# Side-chain substitutions in a minibinder against an MBL fold metallo-hydrolase

The starting design was a helical minibinder of 94 residues, set against an MBL fold metallo-hydrolase from Gammaproteobacteria. All structures and binding effects described here were computed, and would need experiments to confirm them.

Target sequence: MKKVDPLEYPISEKPNFGEPLEVSEDIFLLKMSIPYALDHINLWLLRDAGGWTIVDSGYHSEEVVELWKTVLSGFCNNEPIQKIIITHFHPDHVGMAQWLADTTGAPIYMSQIEYLMTNLACQEYSEKQKGQRSKYFTRFGLPAEKISDLKKKVGGYLNSVPEAPVSYQRLEKSGSITINDEAWQLMQFSGHSPGHICLFNMERKVLISGDQILPSISSNVSVLFNESEANPLADFLYSLQQLSKLDKETRVLPSHGYVFIGVQERARILIDGHQKSLEQLRKFCRVSRTGYECVEEMFGDKLSLFNLSLATGEAMAHLNYLVAKNVLSRSDDPVYRYTTN

Starting binder: SFLKYKKEIRNLNPEELKEKGEELLEILKKEKLTKEELEKAVAILASLVEYEREIDKEEALDLIDEIQDKAEENGIEKEDIDDFAYYFRSGFGR

The two are predicted to dock like this:
């Protein structure tokens, strides 16, 4: 029982891991493994003057190291790597950046915010930061035993990104970068990460979108303990509105899933999906609810500790959005309680 | 874990993967399931969600519910299955 997807998929082939597939003239998809339920990332190899440009580096693992060695010596034929462009600091994008730089000699390009976020994420939490994180969960209404268990489960970014980039060339919020004598416009967005870079070739109508818009899944949008009043969902919805303004024929090169055409339709679907979740919470909060009760309403009560922390961040993003819109009121005594206005 | 089997099938083309969907359905018809069989079912569903362009989202959500129920009924440790269900409901289900 299959439902027809409204997007167009101009590339029907599913490439093997580590085997580049041409998706536009001189642009190649390189699928690399991730050790999660989401098991792949699409990296991009772009032909460039004098060699190649890489967009995103992959999750750091022995498998990915071996796949990269094979690609560099085989497909790339040991030609120089001119640039390593990183869209954002999440481990499946930045994890191999320093290894590639060391191996190829190529400079790493990132927005300043994502570079700083990588370095911050590589830091171990201080005792004060662990305390602040526990306070965050307490104010959200998590049961004490779950908070105690979560205190034991911190870190992990260093396992996925053992070495942050040691230096970088800054990508600005706007302007362009030249690849293969073609201009690629820089577009910086927030919501999924604070300074996510997309690359848009206006002449070819090609968008390297990273995780900012995906064809099959909705990107994570989370509030973190150190910025508990943030409204990242508003930023994410704004980014979808901006992306929906691109030419209808734009070929989107997403970090996960198939290359697609239909950025306007996909943006509408994602916006509508989030509005549905927001309406669900608006209805649910007609009775005073804790944040934890909202997590369970949105995601069920069978969450591992790891997913509980992620689900909490996503629930808070939706609740902060609704409070900012005056759809909900939040009381603080002694935990946050949310009530529909 | 289901990740091991998922890795084994990760290079199947879309047609081959769709055929695995029939294996998933046959597994779920069984009254008694082994942990290995259930992990296969999860791996196939996870791969279909990522790669099948015409998957019915409501049917896929029903299948993840059924897999979670089968794990409980058979006394199978299901933390990995519950992690996939969260990923699926939070990302794919929107």
């Amino acid at each position: 029982m299959k439902k027809v997807d409204p997007l167009e998929y101009p590339i029907s082939e599913k490439p093997n891991f580590g085997e580049p597939l041409e998706v536009s003239e001189d642009i190649f998809l390189l699928k690399m493994s991730i050790p999660y339920a989401l098991d792949h990332i699409n990296l991009w190899l772009l032909r460039d003057a004098g060699g190649w440009t890489i967009v995103d580096s992959g999750y750091h693992s022995e498998e990915v190291v071996e796949l990269w060695k094979t690609v560099l010596s085989g497909f790339c034929n040991n030609e120089p790597i001119q640039k390593i462009i990183i869209t954002h600091f999440h481990p499946d994008h930045v994890g191999m950046a320093q290894w590639l730089a060391d191996t190829t000699g190529a400079p790493i390009y990132m927005s300043q915010i994502e570079y700083l976020m990588t370095n911050l994420a590589c830091q171990e939490y201080s005792e004060k930061q662990k305390g602040q994180r526990s306070k965050y969960f307490t104010r959200f209404g998590l049961p004490a035993e779950k908070i105690s268990d979560l205190k034991k489960k911190v870190g992990g970014y260093l396992n996925s990104v053992p070495e942050a980039p040691v230096s970088y060339q800054r990508l600005e919020k706007s302007g362009s970068i030249t690849i293969n004598d073609e201009a690629w416009q820089l577009m910086q967005f927030s919501g999924h990460s604070p300074g996510h870079i997309c690359l848009f070739n206006m002449e070819r109508k090609v968008l390297i979108s990273g995780d900012q818009i995906l064809p099959s899944i909705s990107s994570n949008v989370s509030v973190l303990f150190n910025e508990s009043e943030a409204n990242p969902l508003a930023d994410f919805l704004y980014s979808l509105q901006q992306l929906s303004k691109l030419d209808k024929e734009t070929r989107v090169l997403p970090s996960h899933g198939y290359v697609f055409i239909g950025v306007q339709e996909r943006a509408r679907i994602l916006i509508d999906g989030h509005q549905k979740s927001l309406e669900q919470l608006r209805k649910f909060c007609r009775v005073s609810r804790t944040g934890y009760e909202c997590v369970e309403e949105m995601f069920g009560d069978k969450l591992s500790l790891f997913n509980l922390s992620l689900a909490t961040g996503e629930a808070m993003a939706h609740l902060n959005y609704l409070v900012a819109k005056n759809v909900l009121s939040r009381s603080d005594d002694p935990v946050y309680r949310y009530t529909t206005n | 874990s289901f990740l091991k089997y998922k890795k084994e099938i990760r290079n199947l083309n879309p047609e081959e993967l769709k055929e695995k969907g029939e294996e998933l359905l046959e597994i779920l018809k069984k009254e008694k399931l082994t942990k290995e069989e259930l992990e296969k079912a999860v791996a196939i569903l996870a791969s279909l969600v990522e790669y099948e362009r015409e998957i019915d989202k409501e049917e896929a959500l029903d299948l993840i519910d059924e897999i979670q129920d089968k794990a409980e009924e058979n006394g199978i440790e299901k933390e990995d299955i519950d992690d996939f269900a969260y990923y699926f409901r939070s990302g794919f289900g929107r």

The binder lay mostly across target loops. Its first and third helices met the region around target Lys14 and the loop from Tyr36 to His40, while its fifth helix rested on a largely hydrophobic patch including target Phe299, Leu303 and Leu310. Each round altered the parent, meaning the best binder so far.

## 1. Tyr51→Arg

Binder Tyr51, in helix 3, lay against target Lys14 and hydrogen-bonded to target Asp39, His40 and, through its backbone, Tyr258. The modelled interface deteriorated sharply, and the substitution was dropped. The variant could not be placed reliably. Arginine, despite a charge complementary to Asp39, probably could not reproduce the fit of the aromatic ring.

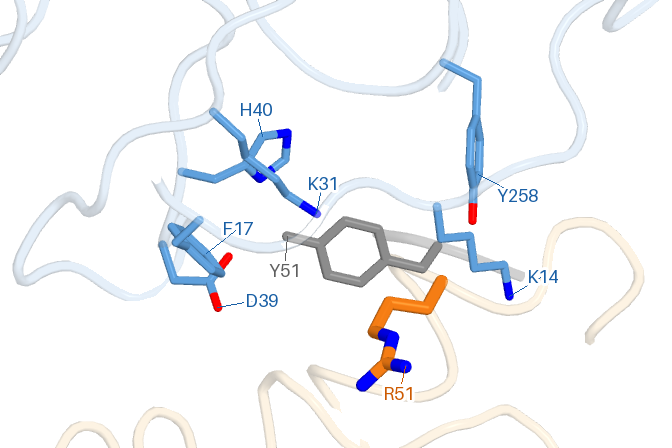
Tyr51→Arg, with the old side chain in gray, the new in orange, and target residues including Lys14, Asp39 and His40 in blue. Each close-up shows one of several predicted models, with close polar atoms joined by dashes; the text goes by what most predictions agree on, which may be fewer bonds.

## 2. Arg10→Lys + Glu79→Phe

In helix 1, binder Arg10 formed a salt bridge with target Glu63, touched Phe17 and made a backbone hydrogen bond to Lys14. Binder Glu79, in helix 5, touched target Ser304. The pair caused a large deterioration in the modelled interface and was discarded. No dependable binding arrangement emerged, so neither substitution could be singled out.

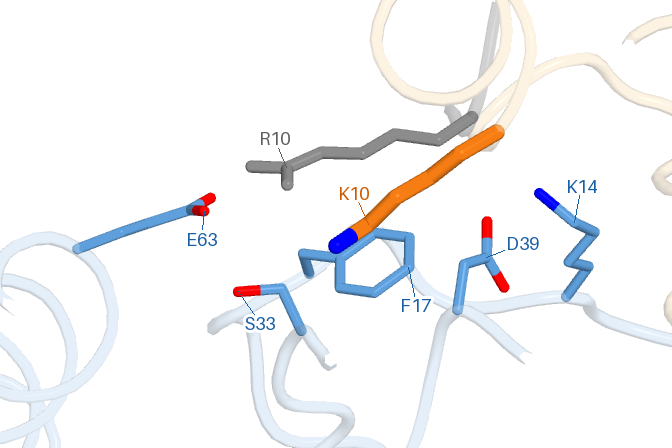
Arg10→Lys, superimposed on the parent's pose, near target Lys14, Phe17 and Glu63.

## 3. Lys78→Asp + Asp83→Ser

Binder loop residue Lys78 sat near another positive charge, target Lys302. Binder Asp83, in helix 5, hydrogen-bonded to target Ser304 and Asn307. The modelled interface deteriorated, so the parent stayed. Asp78 made no lasting contact, and Ser83 bonded only to Asn307. Losing the Ser304 bond may have outweighed any relief from repulsion, although the substitutions were not tested separately.

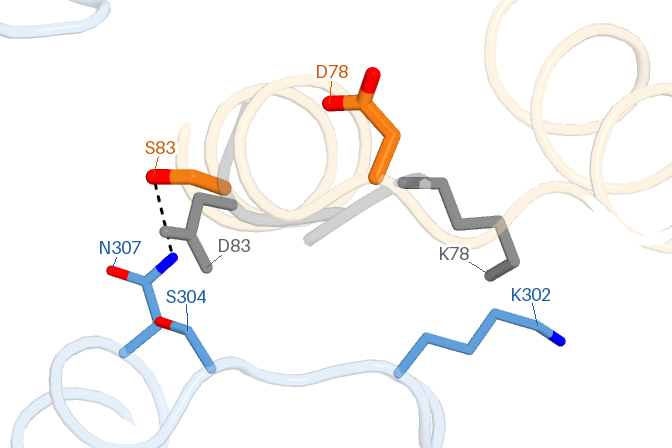
Lys78→Asp + Asp83→Ser beside target Lys302, Ser304 and Asn307.

## 4. Lys6→Arg + Gly91→Ala

Binder Lys6, in helix 1, formed a salt bridge with target Asp39, while binder Gly91, in helix 5, shared a backbone hydrogen bond with target Ser218. The modelled interface improved, and both substitutions were carried forward.

The old interactions survived. Arg6 added a hydrogen bond to the backbone of target Ala37, Ala91 met target Ile217, and binder Phe84 also reached Ala37. Arginine offers more hydrogen-bond donors than lysine, and alanine adds a methyl group and favors helices. Either could have contributed.

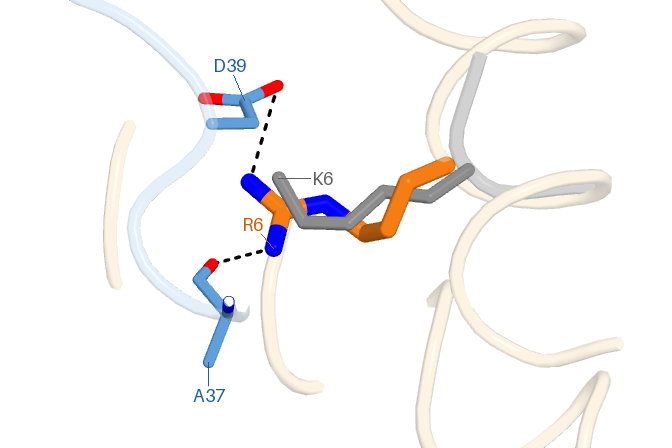
Lys6→Arg beside target Ala37 and Asp39.

## 5. Glu54→Asp

Glu54, in a binder loop, only grazed target Lys2. Shortening it left the modelled interface essentially unchanged, and the parent was retained. Asp54 had no persistent partner, and contacts of binder Phe84 with target Ala37 and binder Arg94 with target His274 disappeared. These interactions seemed to matter little.

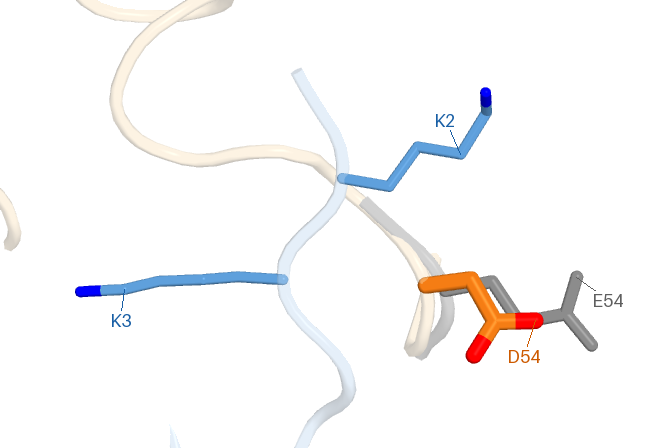
Glu54→Asp near target Lys2 and Lys3.

## 6. Leu12→Tyr

Binder loop residue Leu12 used its backbone to hydrogen-bond to target Lys14. With tyrosine there, the modelled interface deteriorated, and leucine was kept. The backbone bond persisted, and binder Asp69 even gained a salt bridge to target Lys302, so the contacts did not explain the decline.

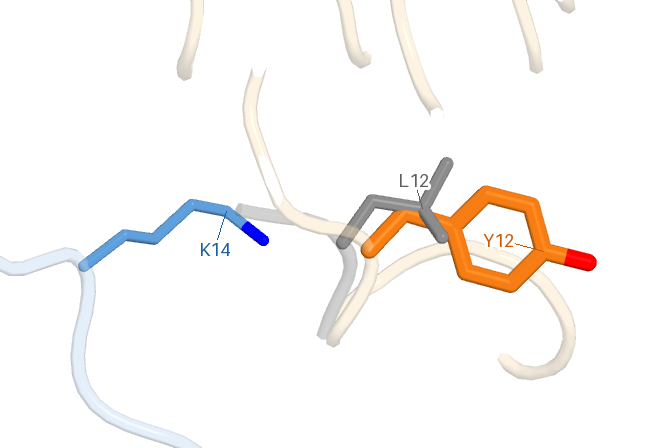
Leu12→Tyr beside target Lys14.

## 7. Arg53→His + Asp83→Gly

Arg53, in a binder loop, rested against target Tyr9 and Tyr258, and binder Asp83 bonded to target Ser304 and Asn307. The modelled interface deteriorated, and neither substitution was kept.

His53 reached only Tyr9, and Gly83 made just a backbone bond to Asn307. New bonds elsewhere to target Glu314 evidently did not compensate. As in round 3, the decline accompanied loss of the Ser304 bond, but reduced packing at position 53 was also a plausible cause.

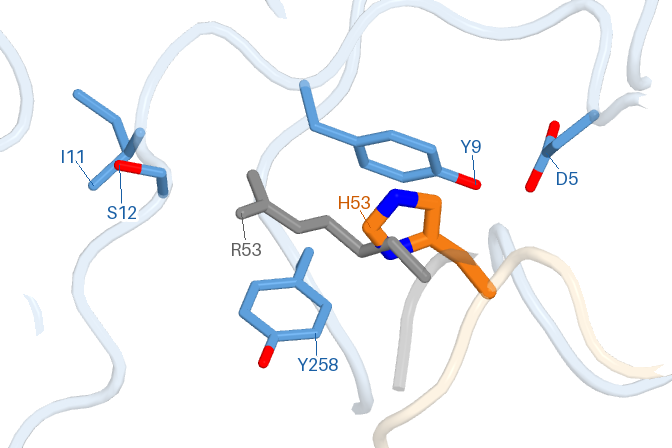
Arg53→His among target residues including Tyr9 and Tyr258.

## 8. Ala46→Ser

Binder Ala46, in helix 3, had no consistent contact with the target. The modelled interface improved greatly, and this variant became the parent.

Ser46 itself only brushed target Ala37, but binder Arg6 gained hydrogen bonds to the backbones of target Ile34 and Tyr36. The benefit was probably indirect, with the small polar side chain helping the arginine settle against the target loop.

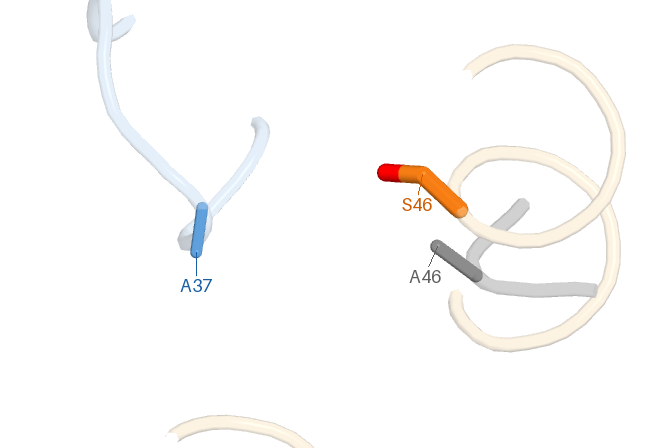
Ala46→Ser near target Ala37.

## 9. Leu3→Pro

In helix 1, binder Leu3 nestled against target Pro35 and Tyr36. A steep deterioration of the modelled interface followed, and the parent stood. Pro3 lost that packing, while the bonds from binder Arg6 to target Ile34 and binder Tyr51 to target Asp39 also vanished. Proline has less reach and no backbone NH, so it may have both removed a hydrophobic contact and disturbed the helix.

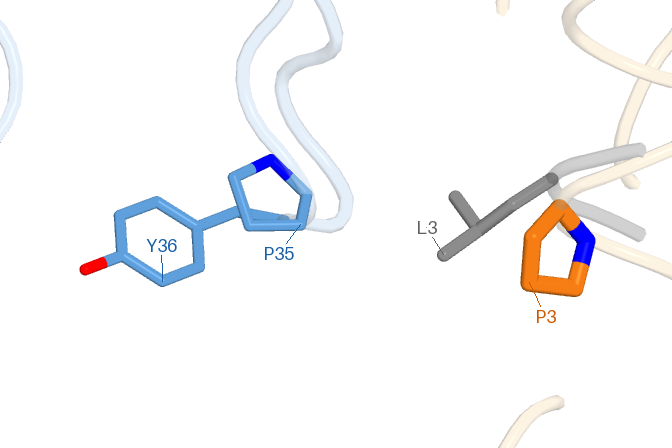
Leu3→Pro beside target Pro35 and Tyr36.

## 10. Leu3→Met + Tyr51→Asn

Binder Leu3 touched target Pro35 and Tyr36. Binder Tyr51 packed among target Lys14, Lys31, Asp39 and His40, with its original hydrogen bonds intact. The modelled interface deteriorated severely, and the pair was rejected.

Met3 preserved leucine's contacts, whereas Asn51 touched only Lys14. Binder Arg6 also lost its bonds to target Ile34 and Tyr36. Together with round 1, this suggested a need for tyrosine's ring and hydroxyl, although methionine could have shared the blame.

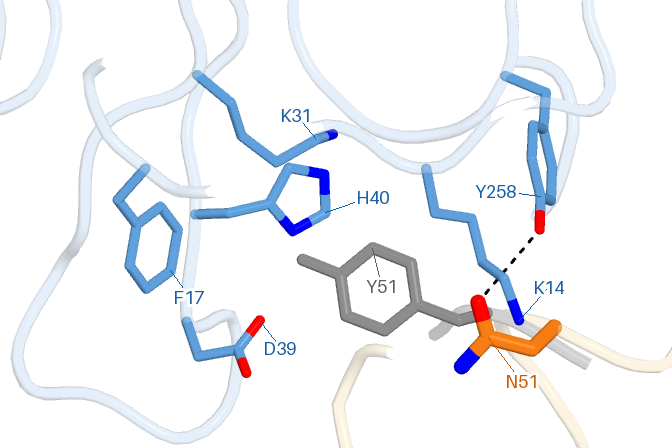
Tyr51→Asn among target residues including Lys14, Lys31, Asp39 and His40.

## 11. Glu50→Ser

Binder Glu50, in helix 3, lay against target Asp39, another acidic residue. Serine made the modelled interface deteriorate and was not adopted. It hydrogen-bonded to Asp39's side chain and backbone, but binder Tyr51 lost its bond to target His40, and binder Phe92 left target Ser216. The new bonds may have come at the expense of more useful ones.

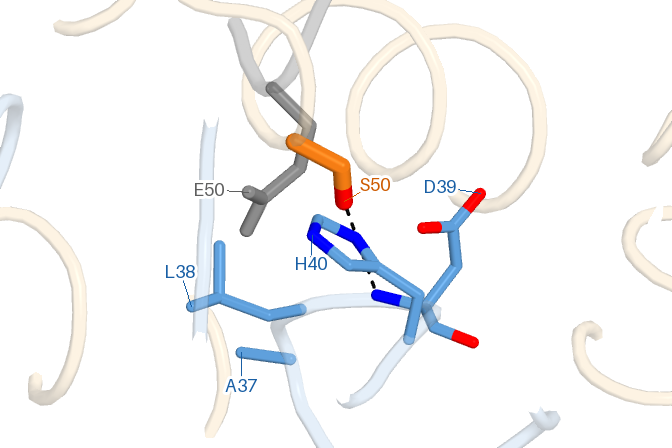
Glu50→Ser beside target Ala37, Leu38, Asp39 and His40.

## 12. Arg6→Lys

Binder Arg6 paired with target Asp39 and bonded to the target backbone at Ile34, Tyr36 and Ala37. On reverting to lysine, the modelled interface deteriorated, so arginine stayed. Lys6 kept the salt bridge and the Ala37 bond but lost the other backbone bonds. This single substitution suggested that arginine's branched guanidinium group contributed something beyond charge.

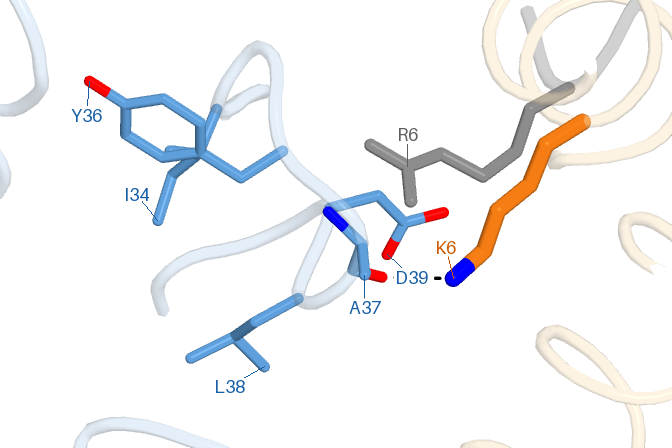
Arg6→Lys beside target loop residues including Ile34, Tyr36, Ala37 and Asp39.

## 13. Glu72→Met + Arg94→Thr

Binder Glu72, in helix 4, made glancing contact with target Lys302, and the binder's terminal Arg94 formed a salt bridge with target Glu314. The modelled interface deteriorated markedly, leaving the parent in place. Met72 still only skimmed Lys302, while Thr94 lightly touched target Ser277 and Met298. The lost salt bridge was a likely cause, though its effect was not isolated.

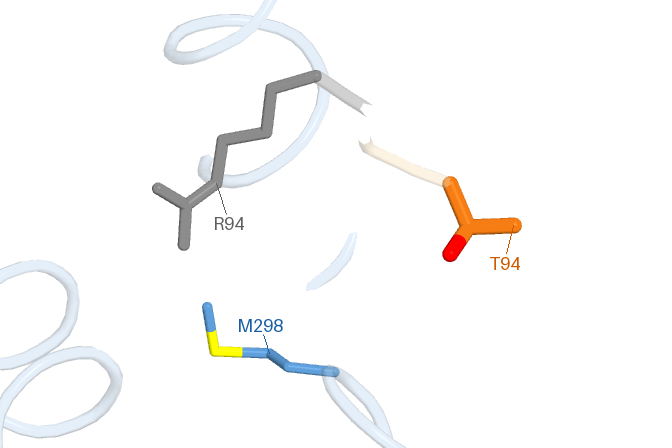
Arg94→Thr near target Met298, with the parent superimposed on the variant's pose.

## 14. Pro14→Val

Binder Pro14, in helix 2, leaned on target Lys14. With valine the modelled interface improved, and the substitution was kept. Val14 held the same contact, binder Leu17 joined it, and binder Arg10 gained a hydrogen bond to target Ser33. Removing proline's constraint may have let the neighboring helices sit more snugly.

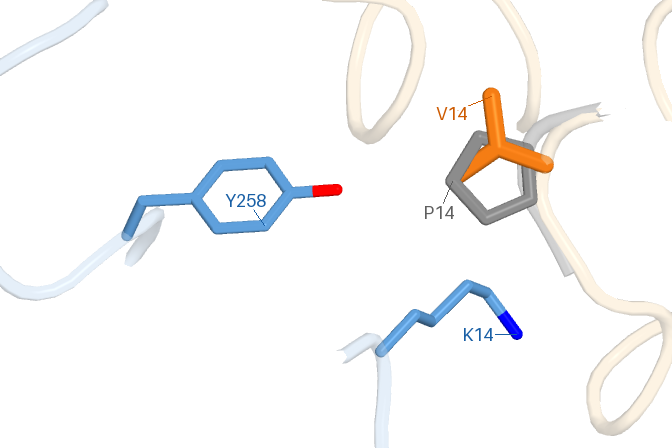
Pro14→Val near target Lys14 and Tyr258.

## The resulting design

The best design came from round 14 and carried Lys6→Arg + Pro14→Val + Ala46→Ser + Gly91→Ala. Its modelled interface was greatly improved over the start and was predicted with confidence.

Final binder: SFLKYRKEIRNLNVEELKEKGEELLEILKKEKLTKEELEKAVAILSSLVEYEREIDKEEALDLIDEIQDKAEENGIEKEDIDDFAYYFRSAFGR

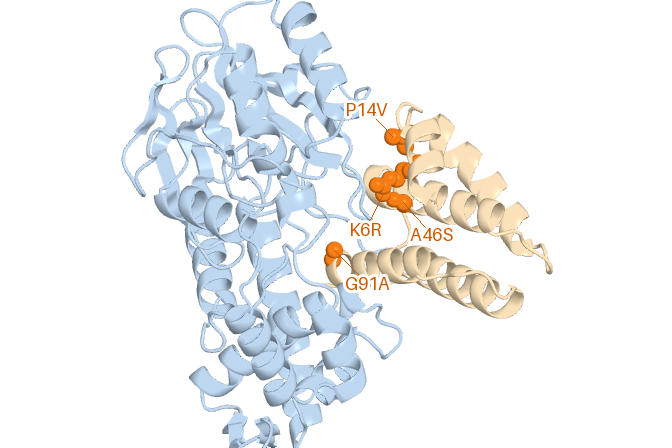
The final complex, with the target in pale blue, the binder in pale orange and the side chains that differ from the start as orange spheres.

## What the predictions favored

Around the target loop from Ile34 to His40, the predictions favored arginine at binder position 6 for charge pairing and backbone bonds, tyrosine at 51 for packing and polar contacts, and a hydrophobic side chain with leucine's reach at 3. In supporting binder positions, they preferred serine to alanine at 46 and valine to proline at 14.

Substitutions made in pairs gave weaker support for keeping binder Arg10, Arg53, Asp83 and Arg94. Binder Ala91 added packing but was never tested alone, and binder Tyr86 covered the hydrophobic patch but was never varied.

The changes to avoid, on this evidence, were proline at binder position 3, lysine at 6, tyrosine at 12, serine at 50 and loss of the ring at 51. Overall, the predictions favored modest substitutions that added contacts while preserving the network around target Asp39 and His40.